Researcher: The target is an archaeal winged helix-turn-helix transcriptional regulator, possibly just one domain of it: MSIDGVIRYSDCLINIVMVADAGCENMVTDKVKRELEMLKRHLIILKHVMENEPIGILKLAEETGIPSHKVRYSLRVLEQEGLIAASAPGAVTTERTEAFLRDLDIAIDGLQETVRGLKEIKLER

The starting binder is this nanobody, numbered sequentially along the chain: QVQLVESGGALVQPGGSLRLSCAASGFTVYSVNMRWYRQAPGKEREWVAGMKPGTNDRSYEDSVKGRFTISRDDARNTVYLQMNSLKPEDTAVYYCNVFIGRLYWGQGTQVTVSS

A model of the two together, with the target as the first chain:
Amino acid sequence: MSIDGVIRYSDCLINIVMVADAGCENMVTDKVKRELEMLKRHLIILKHVMENEPIGILKLAEETGIPSHKVRYSLRVLEQEGLIAASAPGAVTTERTEAFLRDLDIAIDGLQETVRGLKEIKLER
Amino acid sequence: QVQLVESGGALVQPGGSLRLSCAASGFTVYSVNMRWYRQAPGKEREWVAGMKPGTNDRSYEDSVKGRFTISRDDARNTVYLQMNSLKPEDTAVYYCNVFIGRLYWGQGTQVTVSS
Repeated sequence: MSIDGVIRYSDCLINIVMVADAGCENMVTDKVKRELEMLKRHLIILKHVMENEPIGILKLAEETGIPSHKVRYSLRVLEQEGLIAASAPGAVTTERTEAFLRDLDIAIDGLQETVRGLKEIKLER
Repeated sequence: QVQLVESGGALVQPGGSLRLSCAASGFTVYSVNMRWYRQAPGKEREWVAGMKPGTNDRSYEDSVKGRFTISRDDARNTVYLQMNSLKPEDTAVYYCNVFIGRLYWGQGTQVTVSS
């Protein structure tokens, strides 16, 4: 990776400009990574609701360090999935939350296996 | 290790009162968010009341506010639900619950409000 490494470094920037698809930050894997980070945020917020219910957006943002607009979005997603419900003093979990938690480890293991499978695909020689 | 045992459920007339107990072991009740839930026949389990750790911060579902009081006895490691002015709609199995890394439930205690 001597001189080729310097060219390869520059080639990434050149390829981004030439393709006009916003460069290296538009890699296929970045989209998947963003979805996984969003899932992580949803689960962090759900855990805090389970620990501290009833709880509102401002307190969740304070305790998690997550910006309030992202907390609001995650609570909307969790409510749509039936994992939380609104109440007068704040968000509370539902009976469906317990079923979700029982299956969560299996679902995460499946994601981990899929990611491991990606590493097994040899695309470069 | 973590255990919750509810007691005090009974058959009572409308307008009557009951005090439910939730005896806890494996943790200290003053250090965690303690909650009461109930499940009426044919319905999903619903949150009723909660007491946050280390404070007198108590919260109630609208339908029980002013009638039910959650309290804590640290010496007995026990949480109570004082239920006053009971209505037939309060008929349910009552559960206490805590989340300490995992969700823990008691076995429940039956409250029946009927003439």

Modeller: All the structures and binding effects here are computed predictions, not measurements.

Researcher: The first mutant is F99T, in the binder's CDR3. What does it do?

Modeller: F99 packs against the target's M50 and E51, at the end of a helix. The swap is predicted to weaken binding relative to the starting design. No reliable pose emerges, but threonine is probably too short to cover the surface that the ring does.

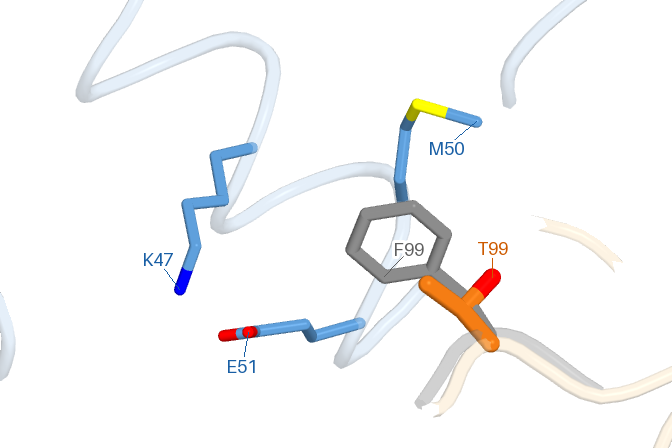
F99T is laid onto the earlier pose near target K47, M50 and E51, with the old side chain gray, the new one orange and target residues blue. Each close-up shows one of several predicted models, with close polar atoms joined by dashes; only those that persist from model to model count as bonds in the text.

Researcher: What about N97I with L103G, both in CDR3?

Modeller: N97 only grazes the target's E53, while L103 rests on its M50 and E98. The pair is a predicted loss, so the starting design remains the current lead. The mutant cannot be placed with confidence. Glycine removes the leucine side chain and may loosen the loop, though either swap could be responsible.

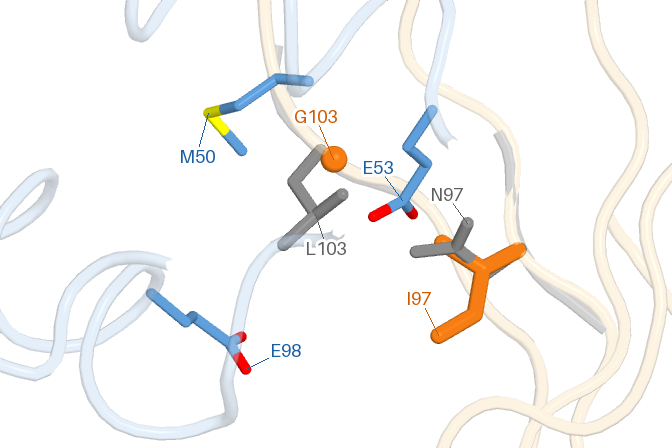
N97I and L103G are overlaid on the earlier pose beside target M50, E53 and E98.

Researcher: And N33E in CDR1, together with N56G in CDR2?

Modeller: N33 hydrogen-bonds to the backbone of target E51 and E53 and packs against target N52. N56 has no steady contact. These swaps are predicted to weaken binding, and the pose is uncertain. Glutamate lacks asparagine's hydrogen-bond donor and would bring negative charge to an acidic stretch, but its effect can't be separated from that of N56G.

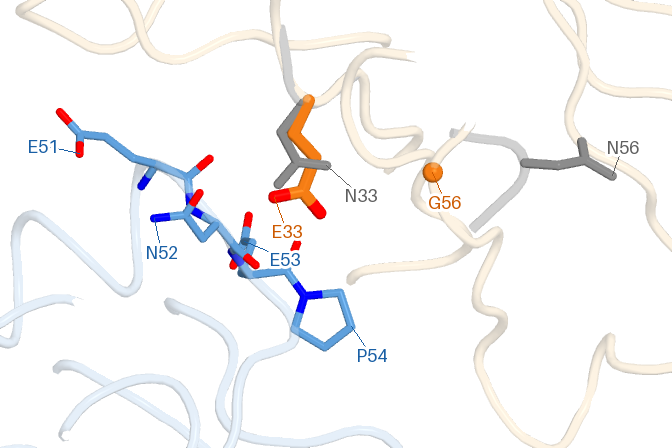
N33E and N56G are overlaid on the earlier pose, with target E51, N52, E53 and P54.

Researcher: How does F99Y fare?

Modeller: This changes the ring lying against the target's M50 and E51. It is a predicted gain, and the mutant becomes the current lead. Y99 packs on the same residues, so the aromatic contact is preserved. The added hydroxyl may suit the polar surroundings, but it shows no new hydrogen bond, and the contacts alone don't explain the gain.

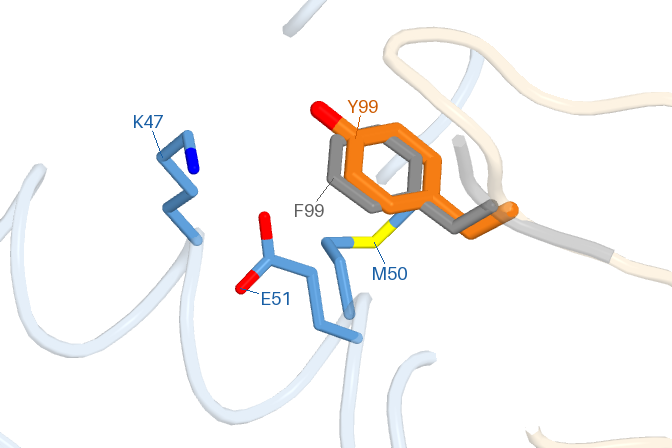
F99Y is shown with target K47, M50 and E51.

Researcher: With Y99 carried forward, what happens with S59Q?

Modeller: S59, in CDR2, sits against P54 and P89, prolines in two target loops. Binding is predicted to weaken, and no convincing pose is found. A long, flexible, polar side chain may be a poor match for proline rings, which offer mostly nonpolar surface.

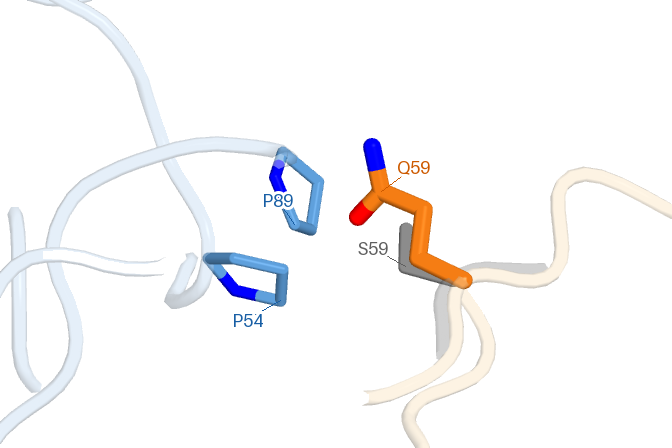
S59Q is shown with target P54 and P89.

Researcher: What does Y99M do?

Modeller: It replaces the tyrosine that covers target M50 and E51. The result is a large predicted loss against the current lead, with no dependable pose. Methionine is hydrophobic but flexible, which suggests that this spot needs a flat, rigid ring as well as nonpolar surface.

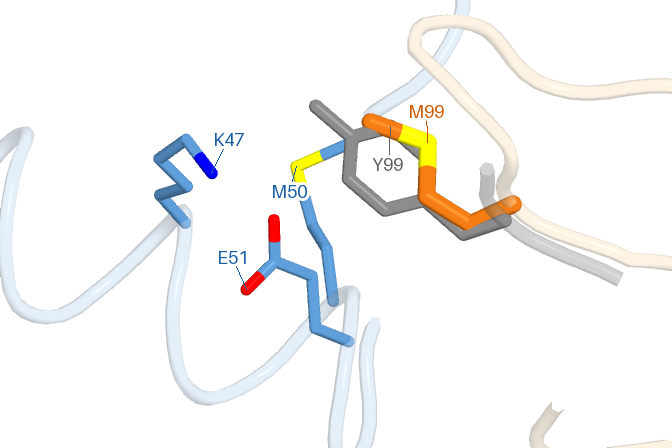
Y99M appears beside target K47, M50 and E51.

Researcher: How about N33R?

Modeller: In the current lead, N33 hydrogen-bonds to the backbone of the target's E51 and E53. Arginine is predicted to weaken binding sharply, and the complex is unresolved. A positive charge might seem suited to those glutamates, but asparagine binds their main chain. Arginine is probably too long to reproduce that close geometry.

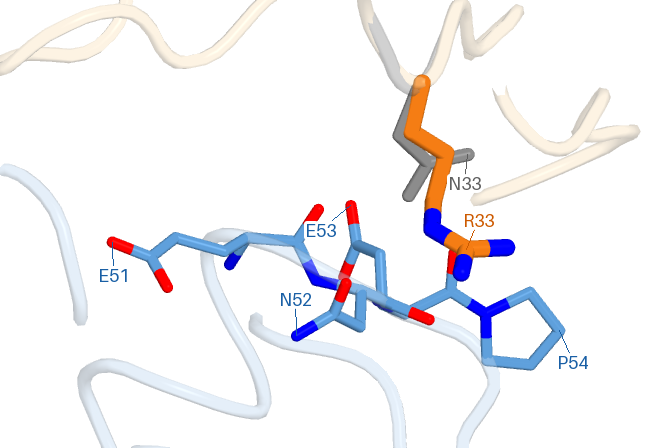
N33R is laid onto the earlier pose near target E51, N52, E53 and P54.

Researcher: What is the prediction for L103T?

Modeller: L103 packs against target M50 and E98, which lie in separate helices. The swap gives a large predicted loss and no trustworthy pose. Threonine is shorter and more polar, so it likely fails to fill the space between them.

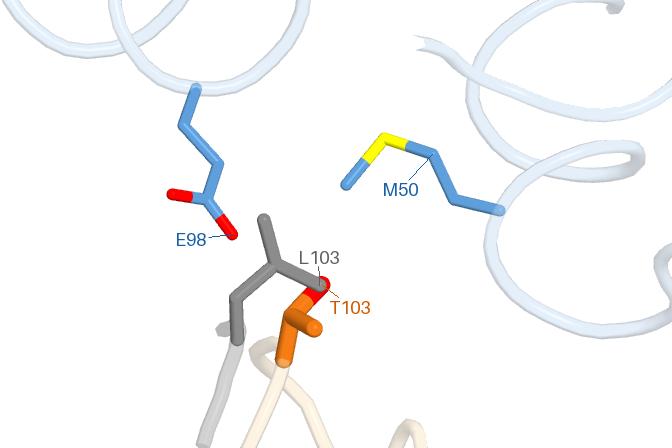
L103T is shown with target M50 and E98.

Researcher: And Y99E?

Modeller: The tyrosine ring leans on the target's M50 and E51. With glutamate there, predicted binding is much weaker, and the binder has no clear placement. The swap removes the ring and would put a negative charge beside target E51, and both probably hurt.

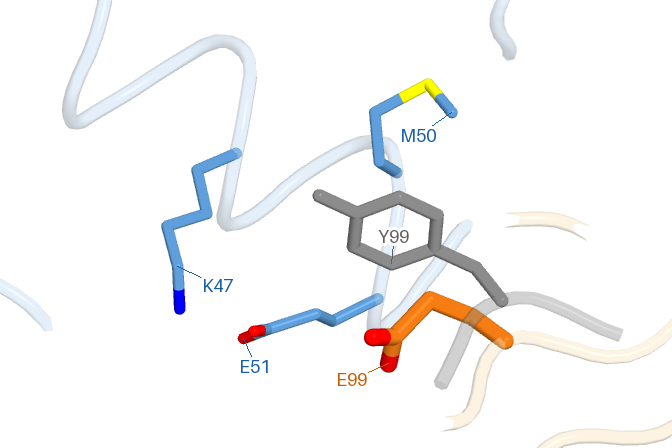
Y99E is overlaid on the earlier pose beside target K47, M50 and E51.

Researcher: What comes of combining V32T and S59F?

Modeller: V32, in CDR1, makes no lasting contact, and S59 touches the target's P54 and P89. Together the swaps are predicted to strengthen binding, so both join Y99 in the current lead. T32 still has no steady contact, while F59 packs on both prolines. Aromatic rings stack well against proline, offering a surface that serine and glutamine lack. That is a plausible explanation, but neither swap appears alone, so the gain belongs to the pair.

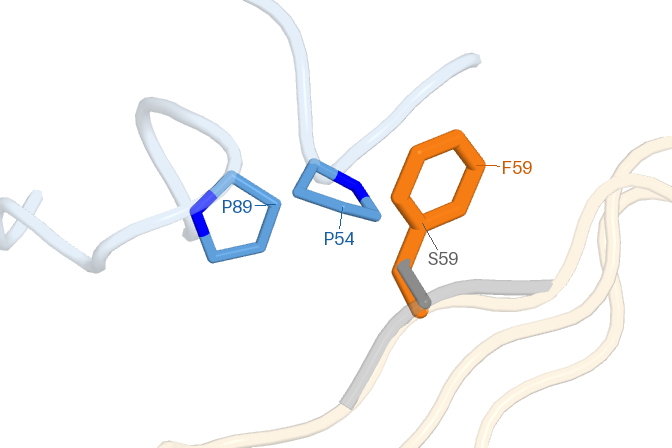
S59F is shown with target P54 and P89.

Researcher: On that background, what does N33P do?

Modeller: N33 still makes its hydrogen bonds to the main chain of target E51 and E53. Proline brings a large predicted loss, and no pose stands out. It cannot donate a hydrogen bond, and its ring may also distort CDR1.

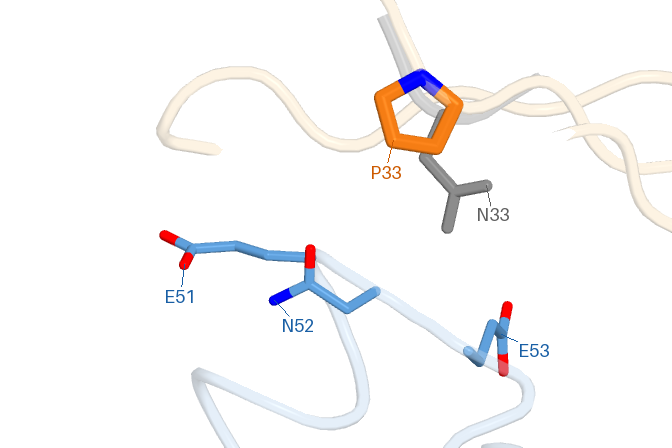
N33P appears with target E51, N52 and E53.

Researcher: What about R35K plus L103H?

Modeller: R35, in CDR1, hydrogen-bonds to the backbone of target M50, and it both packs against target E53 and forms a salt bridge with it. L103 contacts target M50 and E98. The mutant is predicted to weaken binding greatly and has no credible pose. Lysine keeps the charge but lacks arginine's broad, flat hydrogen-bonding group, while histidine makes position 103 more polar. Either or both could account for the loss.

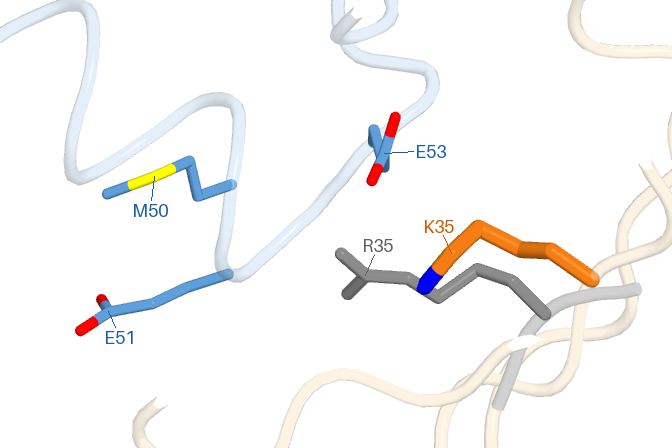
R35K is shown with target M50, E51 and E53.

Researcher: How do Y99N and L103M behave together?

Modeller: Both original residues touch the target's M50, with Y99 also on its E51 and L103 on its E98. This is a large predicted loss, without a reliable pose. Removing the ring fits the other losses at position 99, but the methionine's own effect remains unknown.

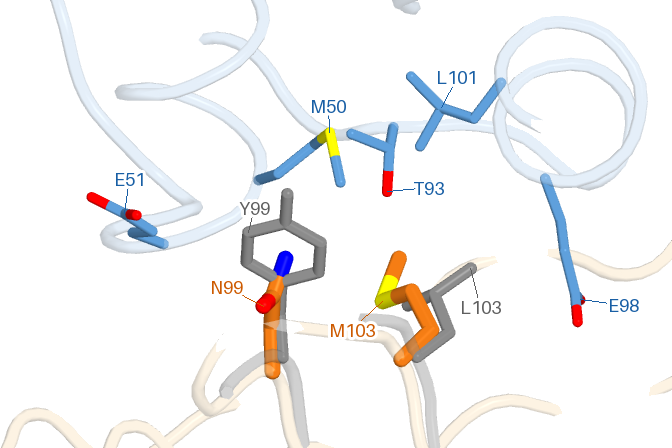
Y99N and L103M are shown among target M50, E51, T93, E98 and L101.

Researcher: What happens with L103A alone?

Modeller: It shortens the leucine that spans target M50 and E98. Binding is predicted to weaken considerably. A103 no longer reaches M50 and only brushes E98, which suggests that the position needs enough bulk to meet both helices.

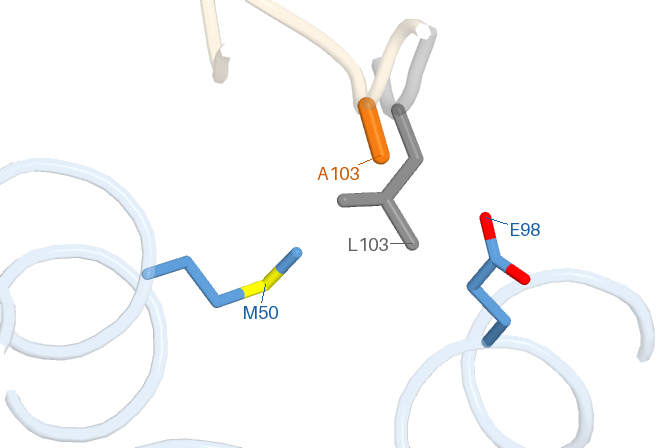
L103A is shown with target M50 and E98.

Researcher: And L103F?

Modeller: That replaces the same leucine on target M50 and E98. It is predicted to strengthen binding, and F103 is carried into the current lead. The ring keeps those contacts and also reaches the target's T97 and L101. A larger nonpolar side chain seems to fill the space between the helices more completely, consistent with the losses for alanine and threonine.

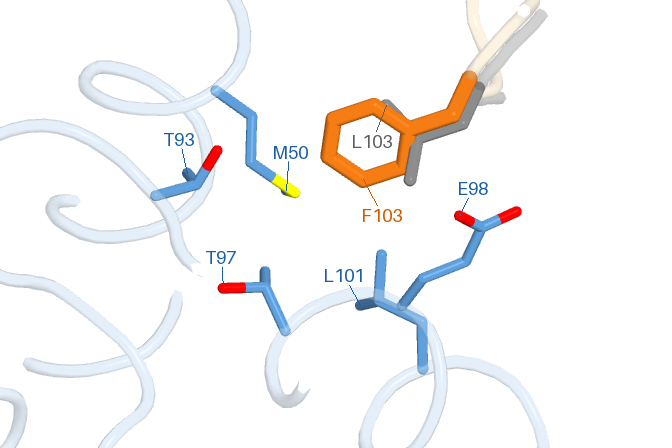
L103F sits among target M50, T93, T97, E98 and L101.

Researcher: What does N33R do with T32, F59 and F103 now present?

Modeller: Here N33 packs on target N52 as well as hydrogen-bonding to the backbone of target E51 and E53. The swap is again a large predicted loss, with the pose in doubt. The changes elsewhere apparently don't relax the need for a compact hydrogen-bonding residue.

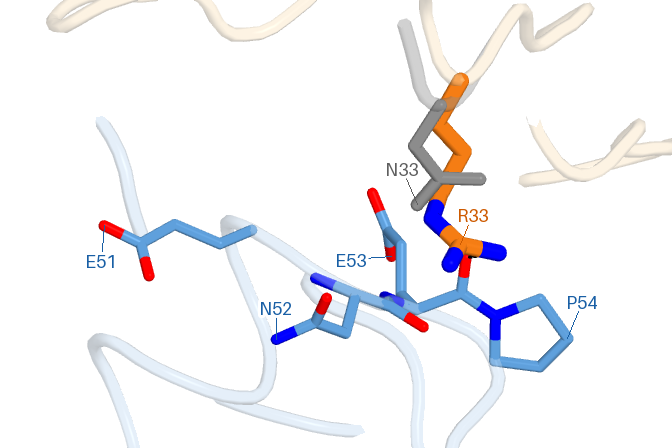
N33R is shown with target E51, N52, E53 and P54.

Researcher: What about Y99D?

Modeller: Y99 still lies against the target's M50 and E51. Aspartate is predicted to weaken binding by a wide margin, and it yields no confident placement. As with glutamate, lost ring packing and repulsion from target E51 are the likely causes.

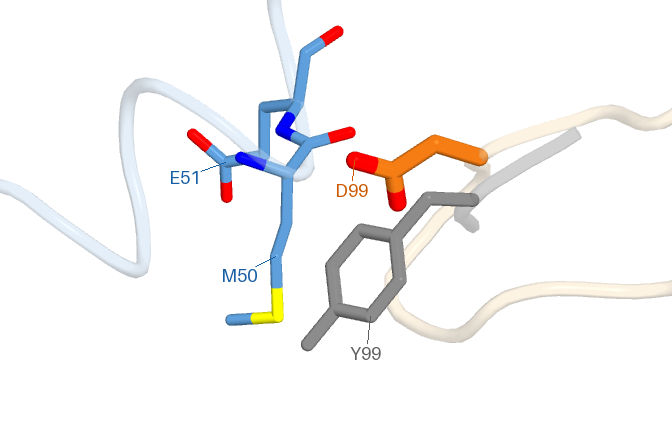
Y99D is laid onto the earlier pose beside target M50 and E51.

Researcher: Which design is best overall?

Modeller: The one carrying V32T, S59F, F99Y and L103F. It is predicted to bind much more strongly than the start, though its modelled interface is only moderately confident. Its sequence is: QVQLVESGGALVQPGGSLRLSCAASGFTVYSTNMRWYRQAPGKEREWVAGMKPGTNDRFYEDSVKGRFTISRDDARNTVYLQMNSLKPEDTAVYYCNVYIGRFYWGQGTQVTVSS

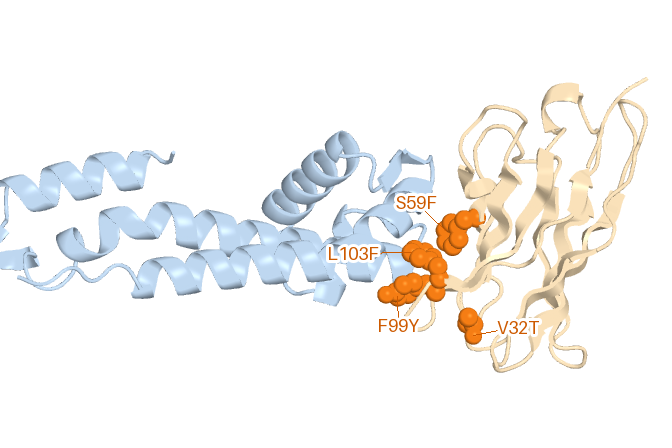
The whole final complex shows the target in pale blue and the binder in pale orange, with changed side chains as orange spheres.

Researcher: So what does this target want from a binder?

Modeller: The predictions favor aromatic packing around a precise set of hydrogen bonds. They favor tyrosine at binder position 99, against target M50 and E51, and phenylalanine at 103, against target M50, T97, E98 and L101. Phenylalanine at 59 covers target P54 and P89, although its predicted gain comes together with T32.

The target's stretch from M50 to P54 offers backbone hydrogen bonds, made by the binder's N33, R35 and K52, and R35 also pairs with the charge of target E53. The binder's framework contributes too: W47 packs on target P54, S87, P89 and V92, Y37 hydrogen-bonds to target E53 and T93, R45 to E95, and W105 to E98. K52 and these framework residues are never varied, so their importance is inferred from contacts alone.

The predictions argue against nonaromatic residues at 99, small or polar ones at 103, glutamine at 59, and arginine or proline at 33. On this acidic surface, they give no support to adding negative charge, or to trading a well-placed hydrogen bond for a positive charge.